# Minibinder variants against a Sphingosinicella VapC toxin

The target was a type II toxin-antitoxin system VapC family toxin from Sphingosinicella.

Target sequence: MILLDTHVLLWFTLGNQKLGTQARQTIEDAMAQAAIAISVITFWEVSLLVSRRRLDLGATIGDWVSRFRTLEGVVVTDIQTEIAVAAGELPGSIHGDPADRMIIATARTWPCPLLTADRTILDYGAAGHVSAIDARV

Starting binder: DLEAARRRLKRAIKRAWDRFERELAASGGGGAAELERAFFREYARLMRELQRVNDLLEDERLRRRRGHHHHHRAA

Backbone model:
């Protein structure tokens, strides 16, 4: 099981070349095994980007979300009380915004690797606080 | 012309999703992985084109501002 952060999901679905070749292959292979996880907080972040006209999905956000929840290769994770509390109690020196904290806490609680290009999260992983994989390779 | 291309791409994206969902429902779960892989490759291609068209529209908007095209006509 591999958790995608919001940017990685968007890079994969939108064909953005910032997503590394190895990362793209990893996502495709994991999807074939129903081993991709996406947090509901990612849908909140996407919704904000669309509402602020920072992102064009080629569809309404409601349709896009509804279709993603029906995919068999993807598990959409809710934010359980345990994850919400864990996000507030993250160890180490990380001051990420609430969405980053929720996604990190999800990866720690499941547990599973988090595929990300965020340097702050990768550094947090190098410090041993989360299993993080670089999406740019 | 760019706006028309944008509308055509959005219709193509909707049709791709609709077709994929019909095929997935018809598969009864067998072959879902291959259907999803094929769909996301097509979806990524269409979205790259949409992003390209959106970038060209934004460039056109910025050139109008720098070329002193201040007027925004009502209707």
């Amino acid at each position: 099981m591999i958790l995608l952060d919001t940017h990685v999901l968007l890079w994969f679905t939108l064909g953005n070349q910032k997503l590394g070749t190895q990362a793209r292959q990893t996502i495709e292979d994991a999807m074939a095994q129903a081993a991709i996880a996406i947090s509901v907080i990612t849908f909140w972040e996407v919704s904000l980007l669309v509402s602020r006209r920072r992102l064009d999905l080629g569809a309404t956000i409601g349709d896009w979300v509804s279709r993603f929840r029906t995919l068999e290769g993807v598990v959409v994770t809710d934010i359980q009380t345990e994850i919400a509390v864990a996000a507030g109690e993250l160890p180490g020196s990380i001051h990420g915004d609430p969405a980053d904290r929720m996604i990190i806490a999800t990866a720690r609680t499941w547990p599973c690797p988090l595929l990300t290009a965020d340097r702050t999260i990768l550094d947090y992983g190098a410090a041993g606080h989360v299993s993080a994989i670089d999406a740019r390779v | 012309d760019l706006e028309a291309a944008r509308r055509r791409l959005k219709r193509a994206i909707k049709r791709a999703w609709d077709r994929f969902e019909r095929e997935l429902a018809a598969s009864g779960g067998g072959g879902a992985a291959e259907l999803e892989r094929a769909f996301f490759r097509e979806y990524a291609r269409l979205m790259r084109e949409l992003q390209r068209v959106n970038d060209l529209l934004e460039d056109e908007r910025l050139r109008r501002r720098r070329g002193h095209h201040h007027h925004h006509r009502a209707a």

None of these binders was made or tested, so all structures and binding effects are computed predictions.

## A33L/L50R

The predicted interaction with the target was essentially unaffected by A33L/L50R. Binder A33 had touched only target A32, while leucine also reached Q33, A34 and E72. Binder R50 turned a simple contact with target D56 into a salt bridge, but binder K10 and N54 lost their bonds to that aspartate. Gains and losses may have cancelled, and the starting design remained the parent.

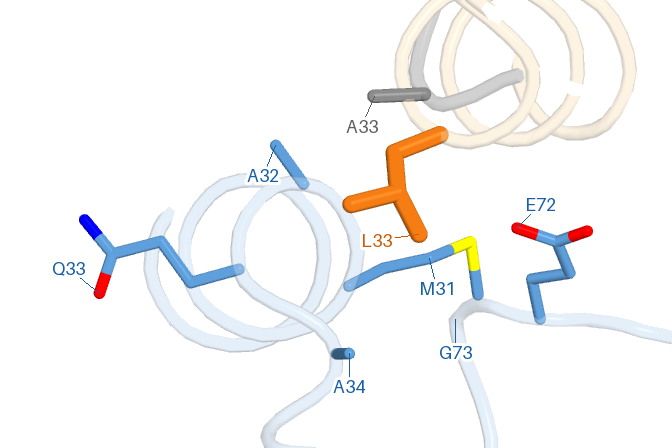
A33L beside target A32, Q33, A34 and E72, with the old side chain gray, the new one orange and target residues blue. Each close-up shows one of several predicted models, with close polar atoms joined by dashes; the text counts only contacts that most of the models share.

## R41D/Y43F

With R41D/Y43F, predicted affinity fell far below the parent's, and no reliable bound structure emerged. Binder R41 had formed a salt bridge with target E28, which an aspartate would tend to repel. Binder Y43 had lain against target T13 and hydrogen-bonded to W64 and the L57 backbone, and phenylalanine lacks its hydroxyl. Either replacement could have been responsible, and neither was kept.

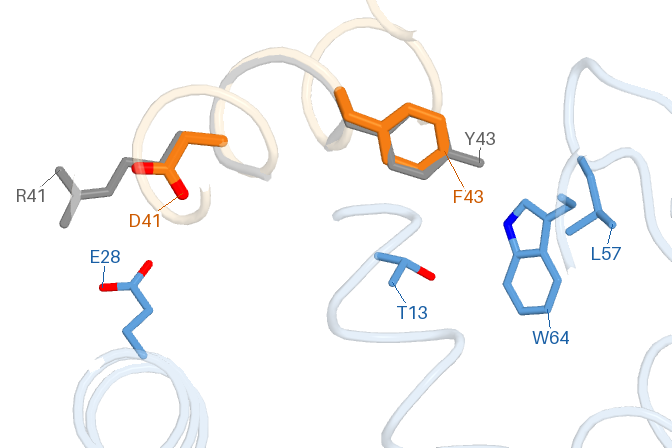
R41D/Y43F laid onto the parent's pose, with target T13, E28, L57 and W64.

## E36P/F40L

For E36P/F40L, the binding prediction was much weaker than for the parent. Binder E36 had hydrogen-bonded to the backbone of target E72 and G73, whereas proline, which tends to disrupt helices, made no lasting contact. Binder F40 had nestled among target F12, T13, M31, F68 and L71, and leucine lost T13 and F68. The two effects could not be separated, and the pair was dropped.

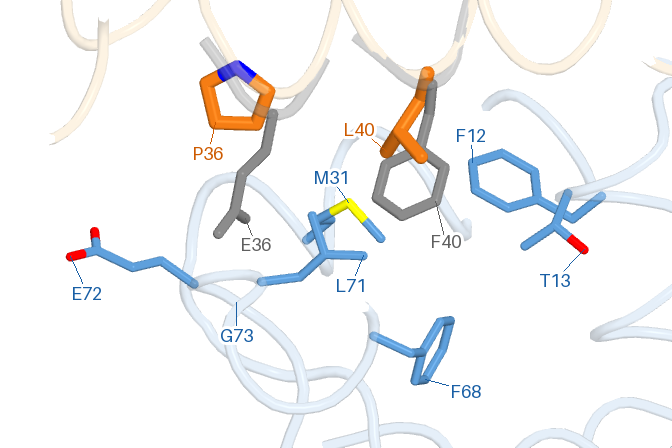
E36P/F40L with target F12, T13, M31, F68, L71, E72 and G73.

## E21K

The modelled interaction neither benefited nor suffered much from E21K. Binder E21 had paired with target R67, while lysine only grazed R67 and T70, and binder D18 lost its own salt bridge to R67. These pairs apparently contributed little, as is common for charges exposed to water. The parent stayed.

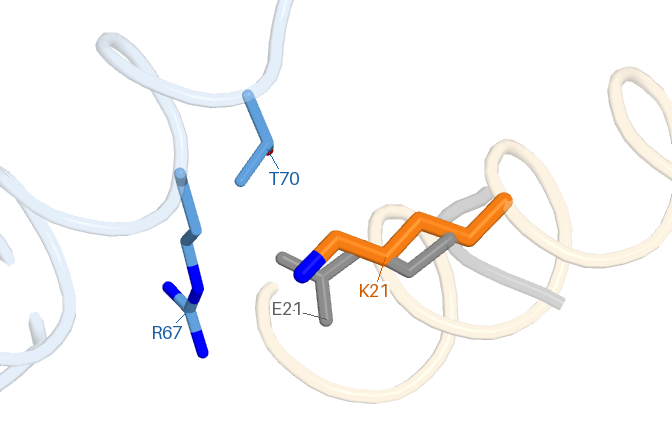
E21K near target R67 and T70.

## F40S

Next came F40S, which sharply lowered predicted affinity and left the binder without a dependable pose. A small, polar serine could hardly cover the greasy patch around target F12, M31, F68 and L71. As a lone replacement, discarded like the others, it pointed to the binder's F40 ring as an anchor.

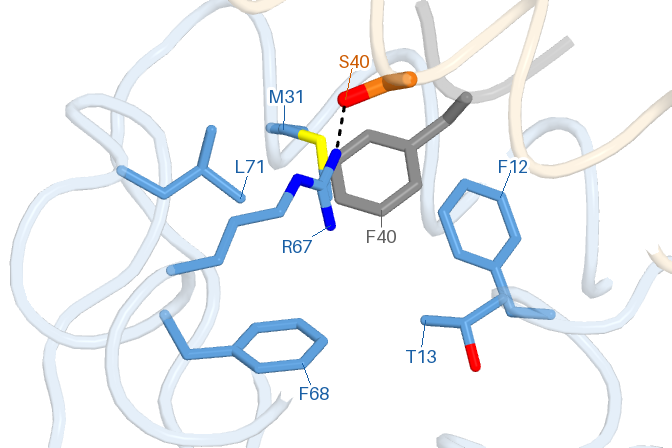
F40S amid target F12, T13, M31, R67, F68 and L71.

## D18L/R48K

The call on D18L/R48K was weaker predicted binding, so the parent stood. Binder L18 gave up the salt bridge to target R67 and scarcely reached it. Binder R48 had rested against target G15, while lysine merely brushed L14, G15 and Q17. Both contacts loosened, but the D18 bridge had also vanished in E21K without evident cost, so its loss is an incomplete explanation.

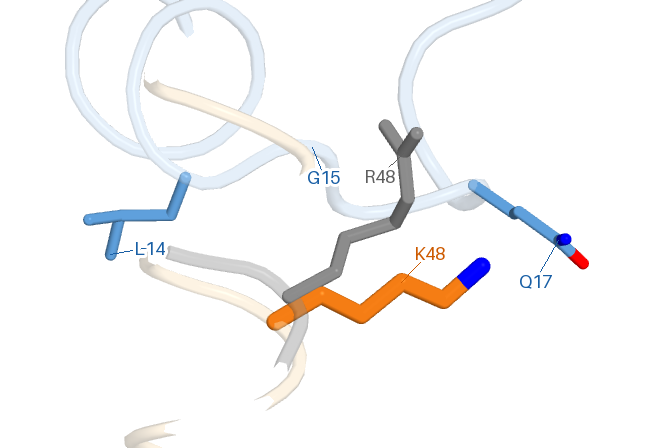
R48K near target L14, G15 and Q17.

## R37E

The computed interaction suffered with R37E. Binder R37, on the second helix, had formed a salt bridge with target E28, and glutamate put a negative charge beside it instead. Repulsion, the missing bridge or both could account for the result. The replacement was not kept.

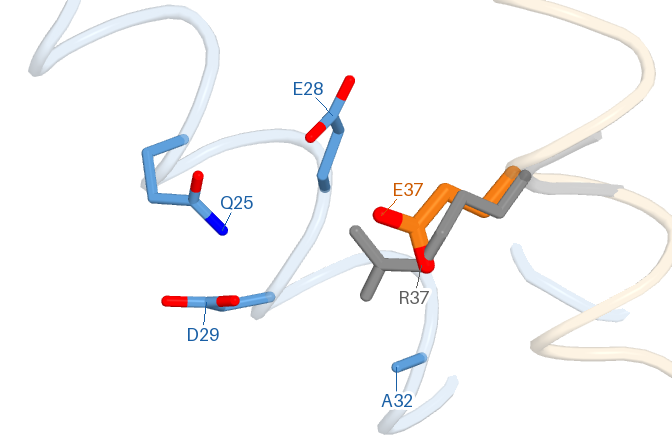
R37E facing target Q25, E28, D29 and A32.

## R48Y

With R48Y, expected affinity was neither raised nor lowered appreciably. Binder R48's contact with target G15 gave way to a backbone-to-backbone hydrogen bond with target L14. Such a bond needs no particular side chain, which suggested a tolerant position. The parent was retained.

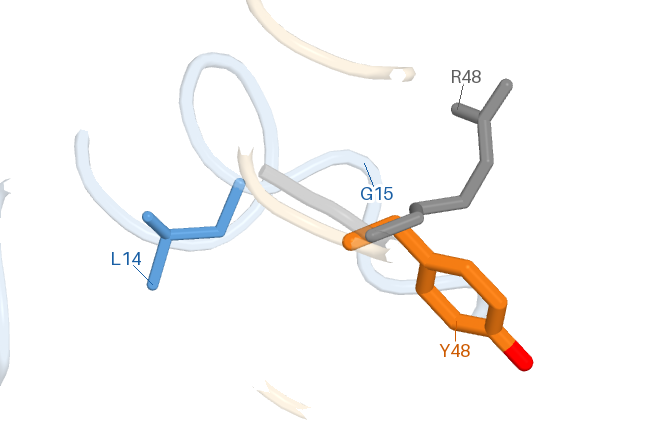
R48Y beside target L14 and G15.

## R37Q

For R37Q, the prediction was binding on a par with the parent, which stayed in place. Binder Q37 traded the salt bridge with target E28 for a hydrogen bond to its backbone. Since a neutral residue was acceptable, the R37E penalty probably came from repulsion more than from losing the bridge.

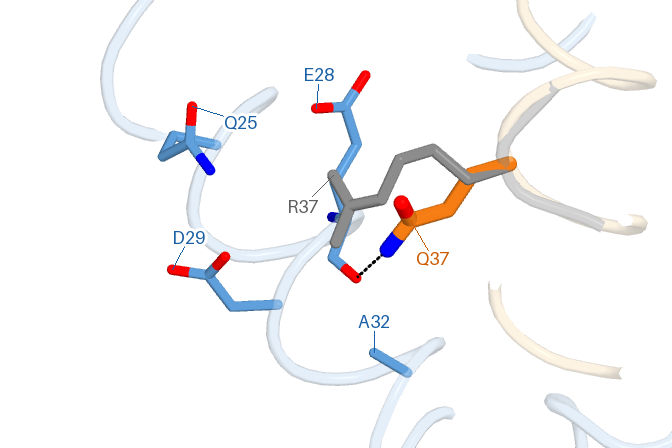
R37Q facing target Q25, E28, D29 and A32.

## K10R

The predicted interaction benefited from K10R, and this variant became the parent. Binder K10, on the first helix, had formed a salt bridge with target D56 and touched G58. Arginine kept only the bridge, and binder F40 lost touch with target F68, so the contacts did not explain the gain. Possibly the guanidinium group, which can engage both oxygens of a carboxylate, held D56 better.

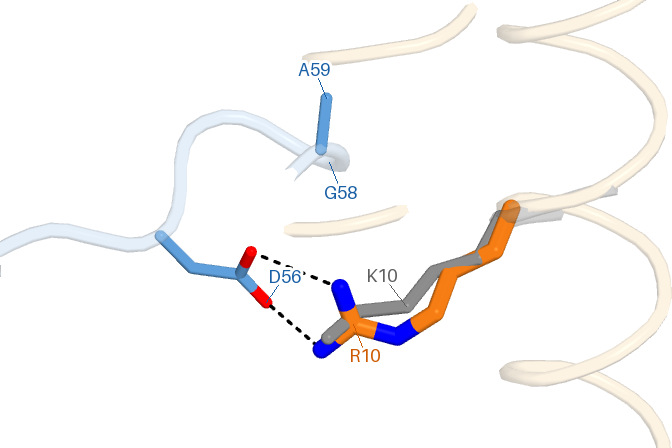
K10R at target D56, G58 and A59.

## A74D

On the new parent, A74D left predicted affinity about where it was. Position 74 lay near the binder's C-terminus, and neither alanine nor aspartate made a persistent contact with the target. The added charge presumably had nothing to act on, and it was not carried forward.

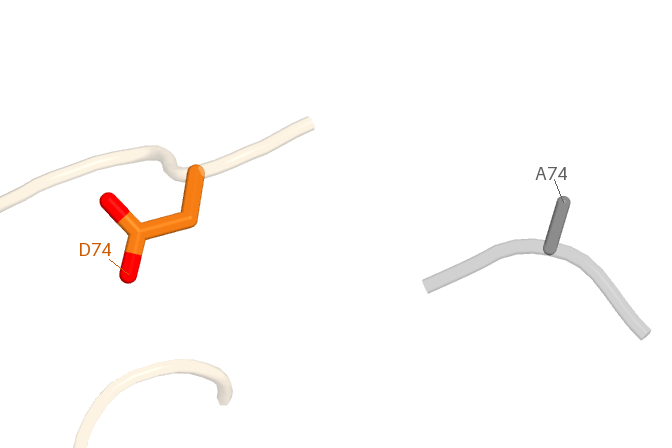
A74D, with the parent laid onto the variant's pose and no target residue close enough to draw.

## W17E/M47N

The binding call for W17E/M47N was a large predicted loss, with no trustworthy pose. Binder W17 had lain against target R67, and binder M47 against target L14 and L57. Both replacements put polar groups where large, mostly nonpolar side chains had been, probably giving up buried surface. Their shares of the damage were unknown, and both were discarded.

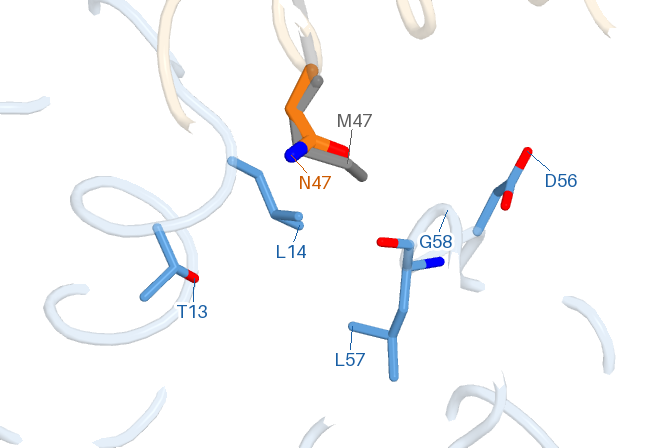
M47N among target T13, L14, D56, L57 and G58.

## E36K

The modelled interaction gained from E36K, which joined K10R in the parent. Binder E36 had hydrogen-bonded to the backbone of target E72 and G73. Lysine bonded to the backbone of E72 and M31 instead, and also leaned on M31. Its amine suits backbone carbonyls, and its charge may have been more welcome near the acidic E72. Binder W17 and F40 also picked up contacts with target F68, so a subtle reseating may have helped.

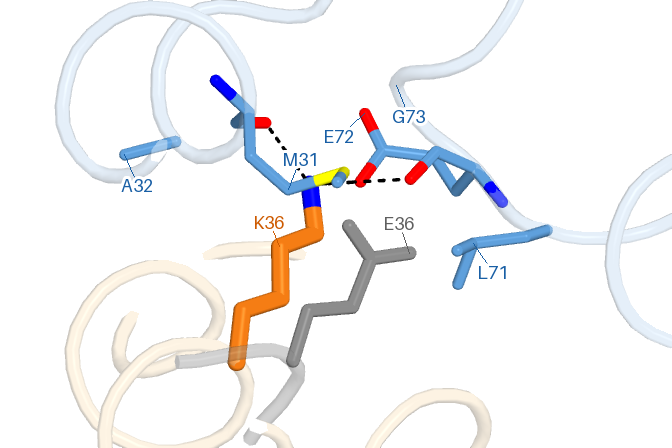
E36K with target M31, A32, L71, E72 and G73.

## F40V

With F40V, computed affinity dropped steeply and the variant was set aside. In this parent, binder F40 touched target F12, M31, F68 and L71, but valine reached only F12. Binder K36 also lost its hold on target M31. Being hydrophobic was evidently insufficient, and the patch seemed to need the ring's reach.

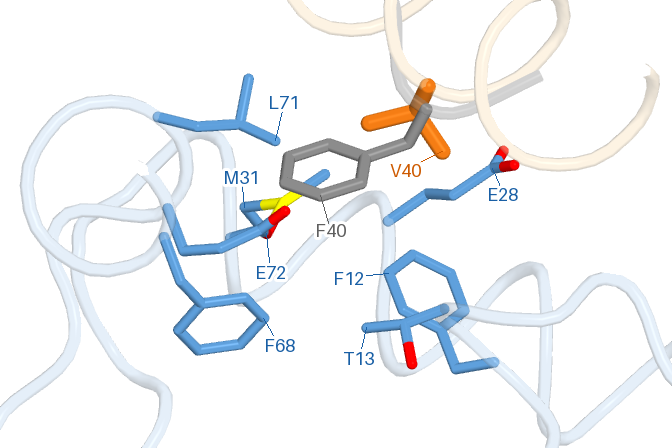
F40V amid target F12, T13, M31, F68 and L71.

## F40Q

For F40Q, too, predicted binding was far weaker than the parent's, and the complex could not be modelled with confidence. Glutamine is longer than valine, but its polar amide is a poor match for target F12, M31, F68 and L71. The binder kept F40, where both bulk and nonpolar character appeared to matter.

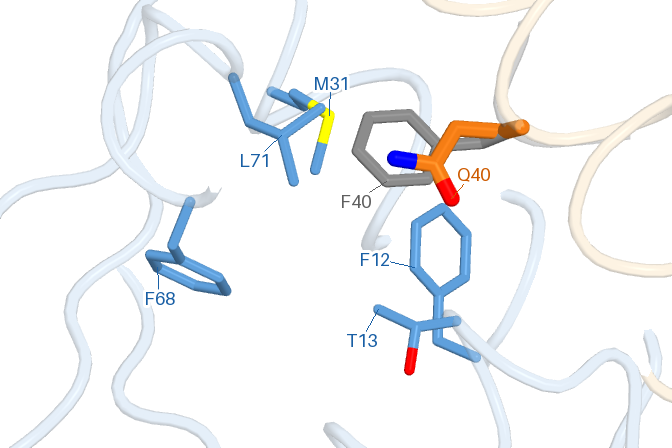
F40Q amid target F12, T13, M31, F68 and L71.

## R37H

The expected interaction was largely unaffected by R37H, and the parent did not change. Binder R37 had by now formed salt bridges with target E28 and D29, whereas histidine offered a hydrogen bond to E28. Binder R41 lost its bridge to E28 as well. As with glutamine, a mostly neutral polar residue seemed adequate here.

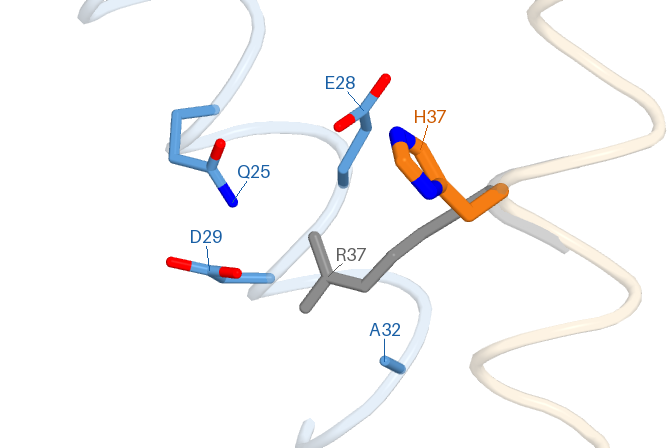
R37H facing target Q25, E28, D29 and A32.

## Y43L/M47S

Y43L/M47S raised predicted affinity, and both replacements entered the parent. Binder L43 kept the tyrosine's contact with target T13 but lost the hydrogen bond to W64. Binder S47 still touched target L14 but, unlike methionine, not L57. Meanwhile, binder I13 met target G58 and binder F40 regained target T13. Smaller side chains may have let the helices settle closer, though neither replacement could be credited alone. The result also suggested that the Y43 hydroxyl and M47's bulk were dispensable, at least in this combination.

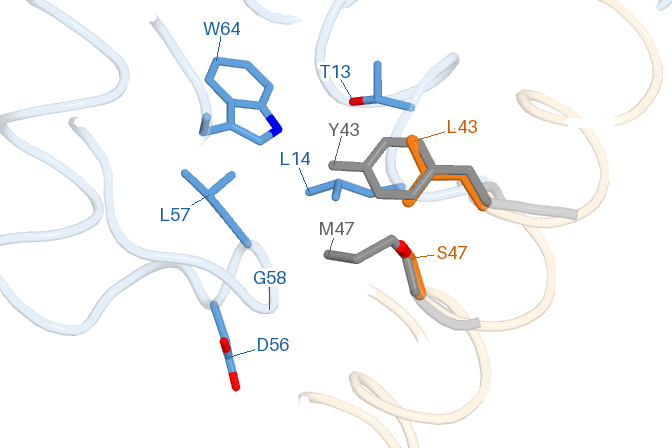
Y43L/M47S with target T13, L14, L57, G58 and W64.

## R48A

The prediction for R48A was binding much like the parent's, so arginine stayed. The binder's contact with target G15 was replaced by a backbone hydrogen bond to target L14, just as with tyrosine. That such different side chains were tolerated implied that this one contributed little.

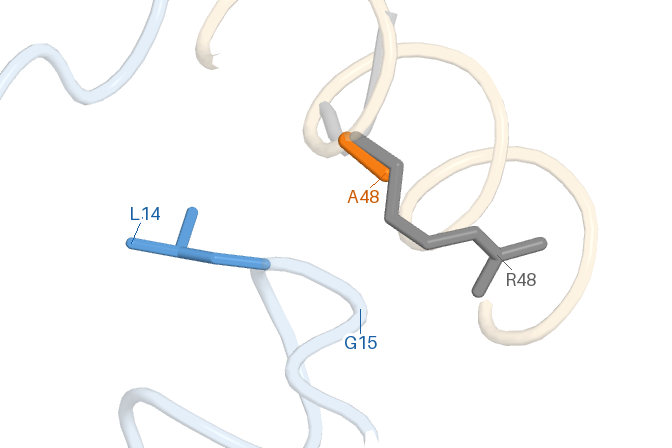
R48A beside target L14 and G15.

## The best design

The best design carried K10R/E36K/Y43L/M47S. It was predicted to bind far better than the starting design, with a confidently modelled interface.

Final binder: DLEAARRRLRRAIKRAWDRFERELAASGGGGAAELKRAFFRELARLSRELQRVNDLLEDERLRRRRGHHHHHRAA

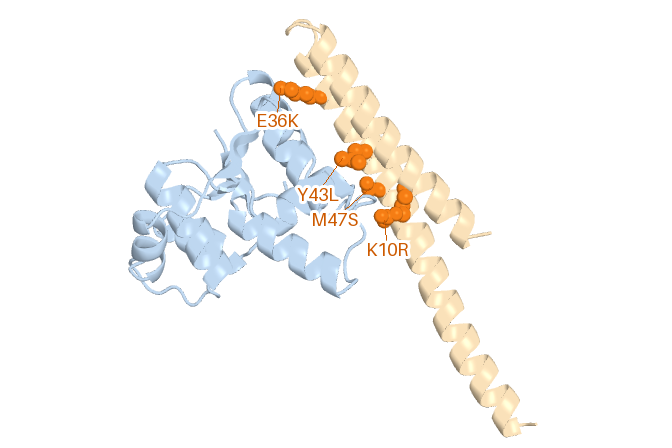
The whole final complex, with the target pale blue, the binder pale orange and side chains that differ from the start as orange spheres.

## What this target wants from a binder

Above all, the predictions favored a large aromatic side chain at binder position 40, against target F12, T13, M31, F68 and L71. Serine, valine and glutamine there each brought a large predicted loss. Binder W17, against target R67 and F68, also looked worth keeping, although it was only replaced as part of a pair.

Around that anchor, the predictions favored arginine at binder position 10 for target D56, and lysine at 36 for the backbone of target M31 and E72. Leucine at binder position 43 and serine at 47 were favored together, beside target T13 and L14.

Facing target E28, binder position 37 accepted arginine, glutamine or histidine, but the predictions argued against glutamate. Aspartate at 41, proline at 36 and the D18L/R48K pair also warranted caution, though none of these replacements was tried alone. Single replacements at binder positions 21, 48 and 74 made little predicted difference.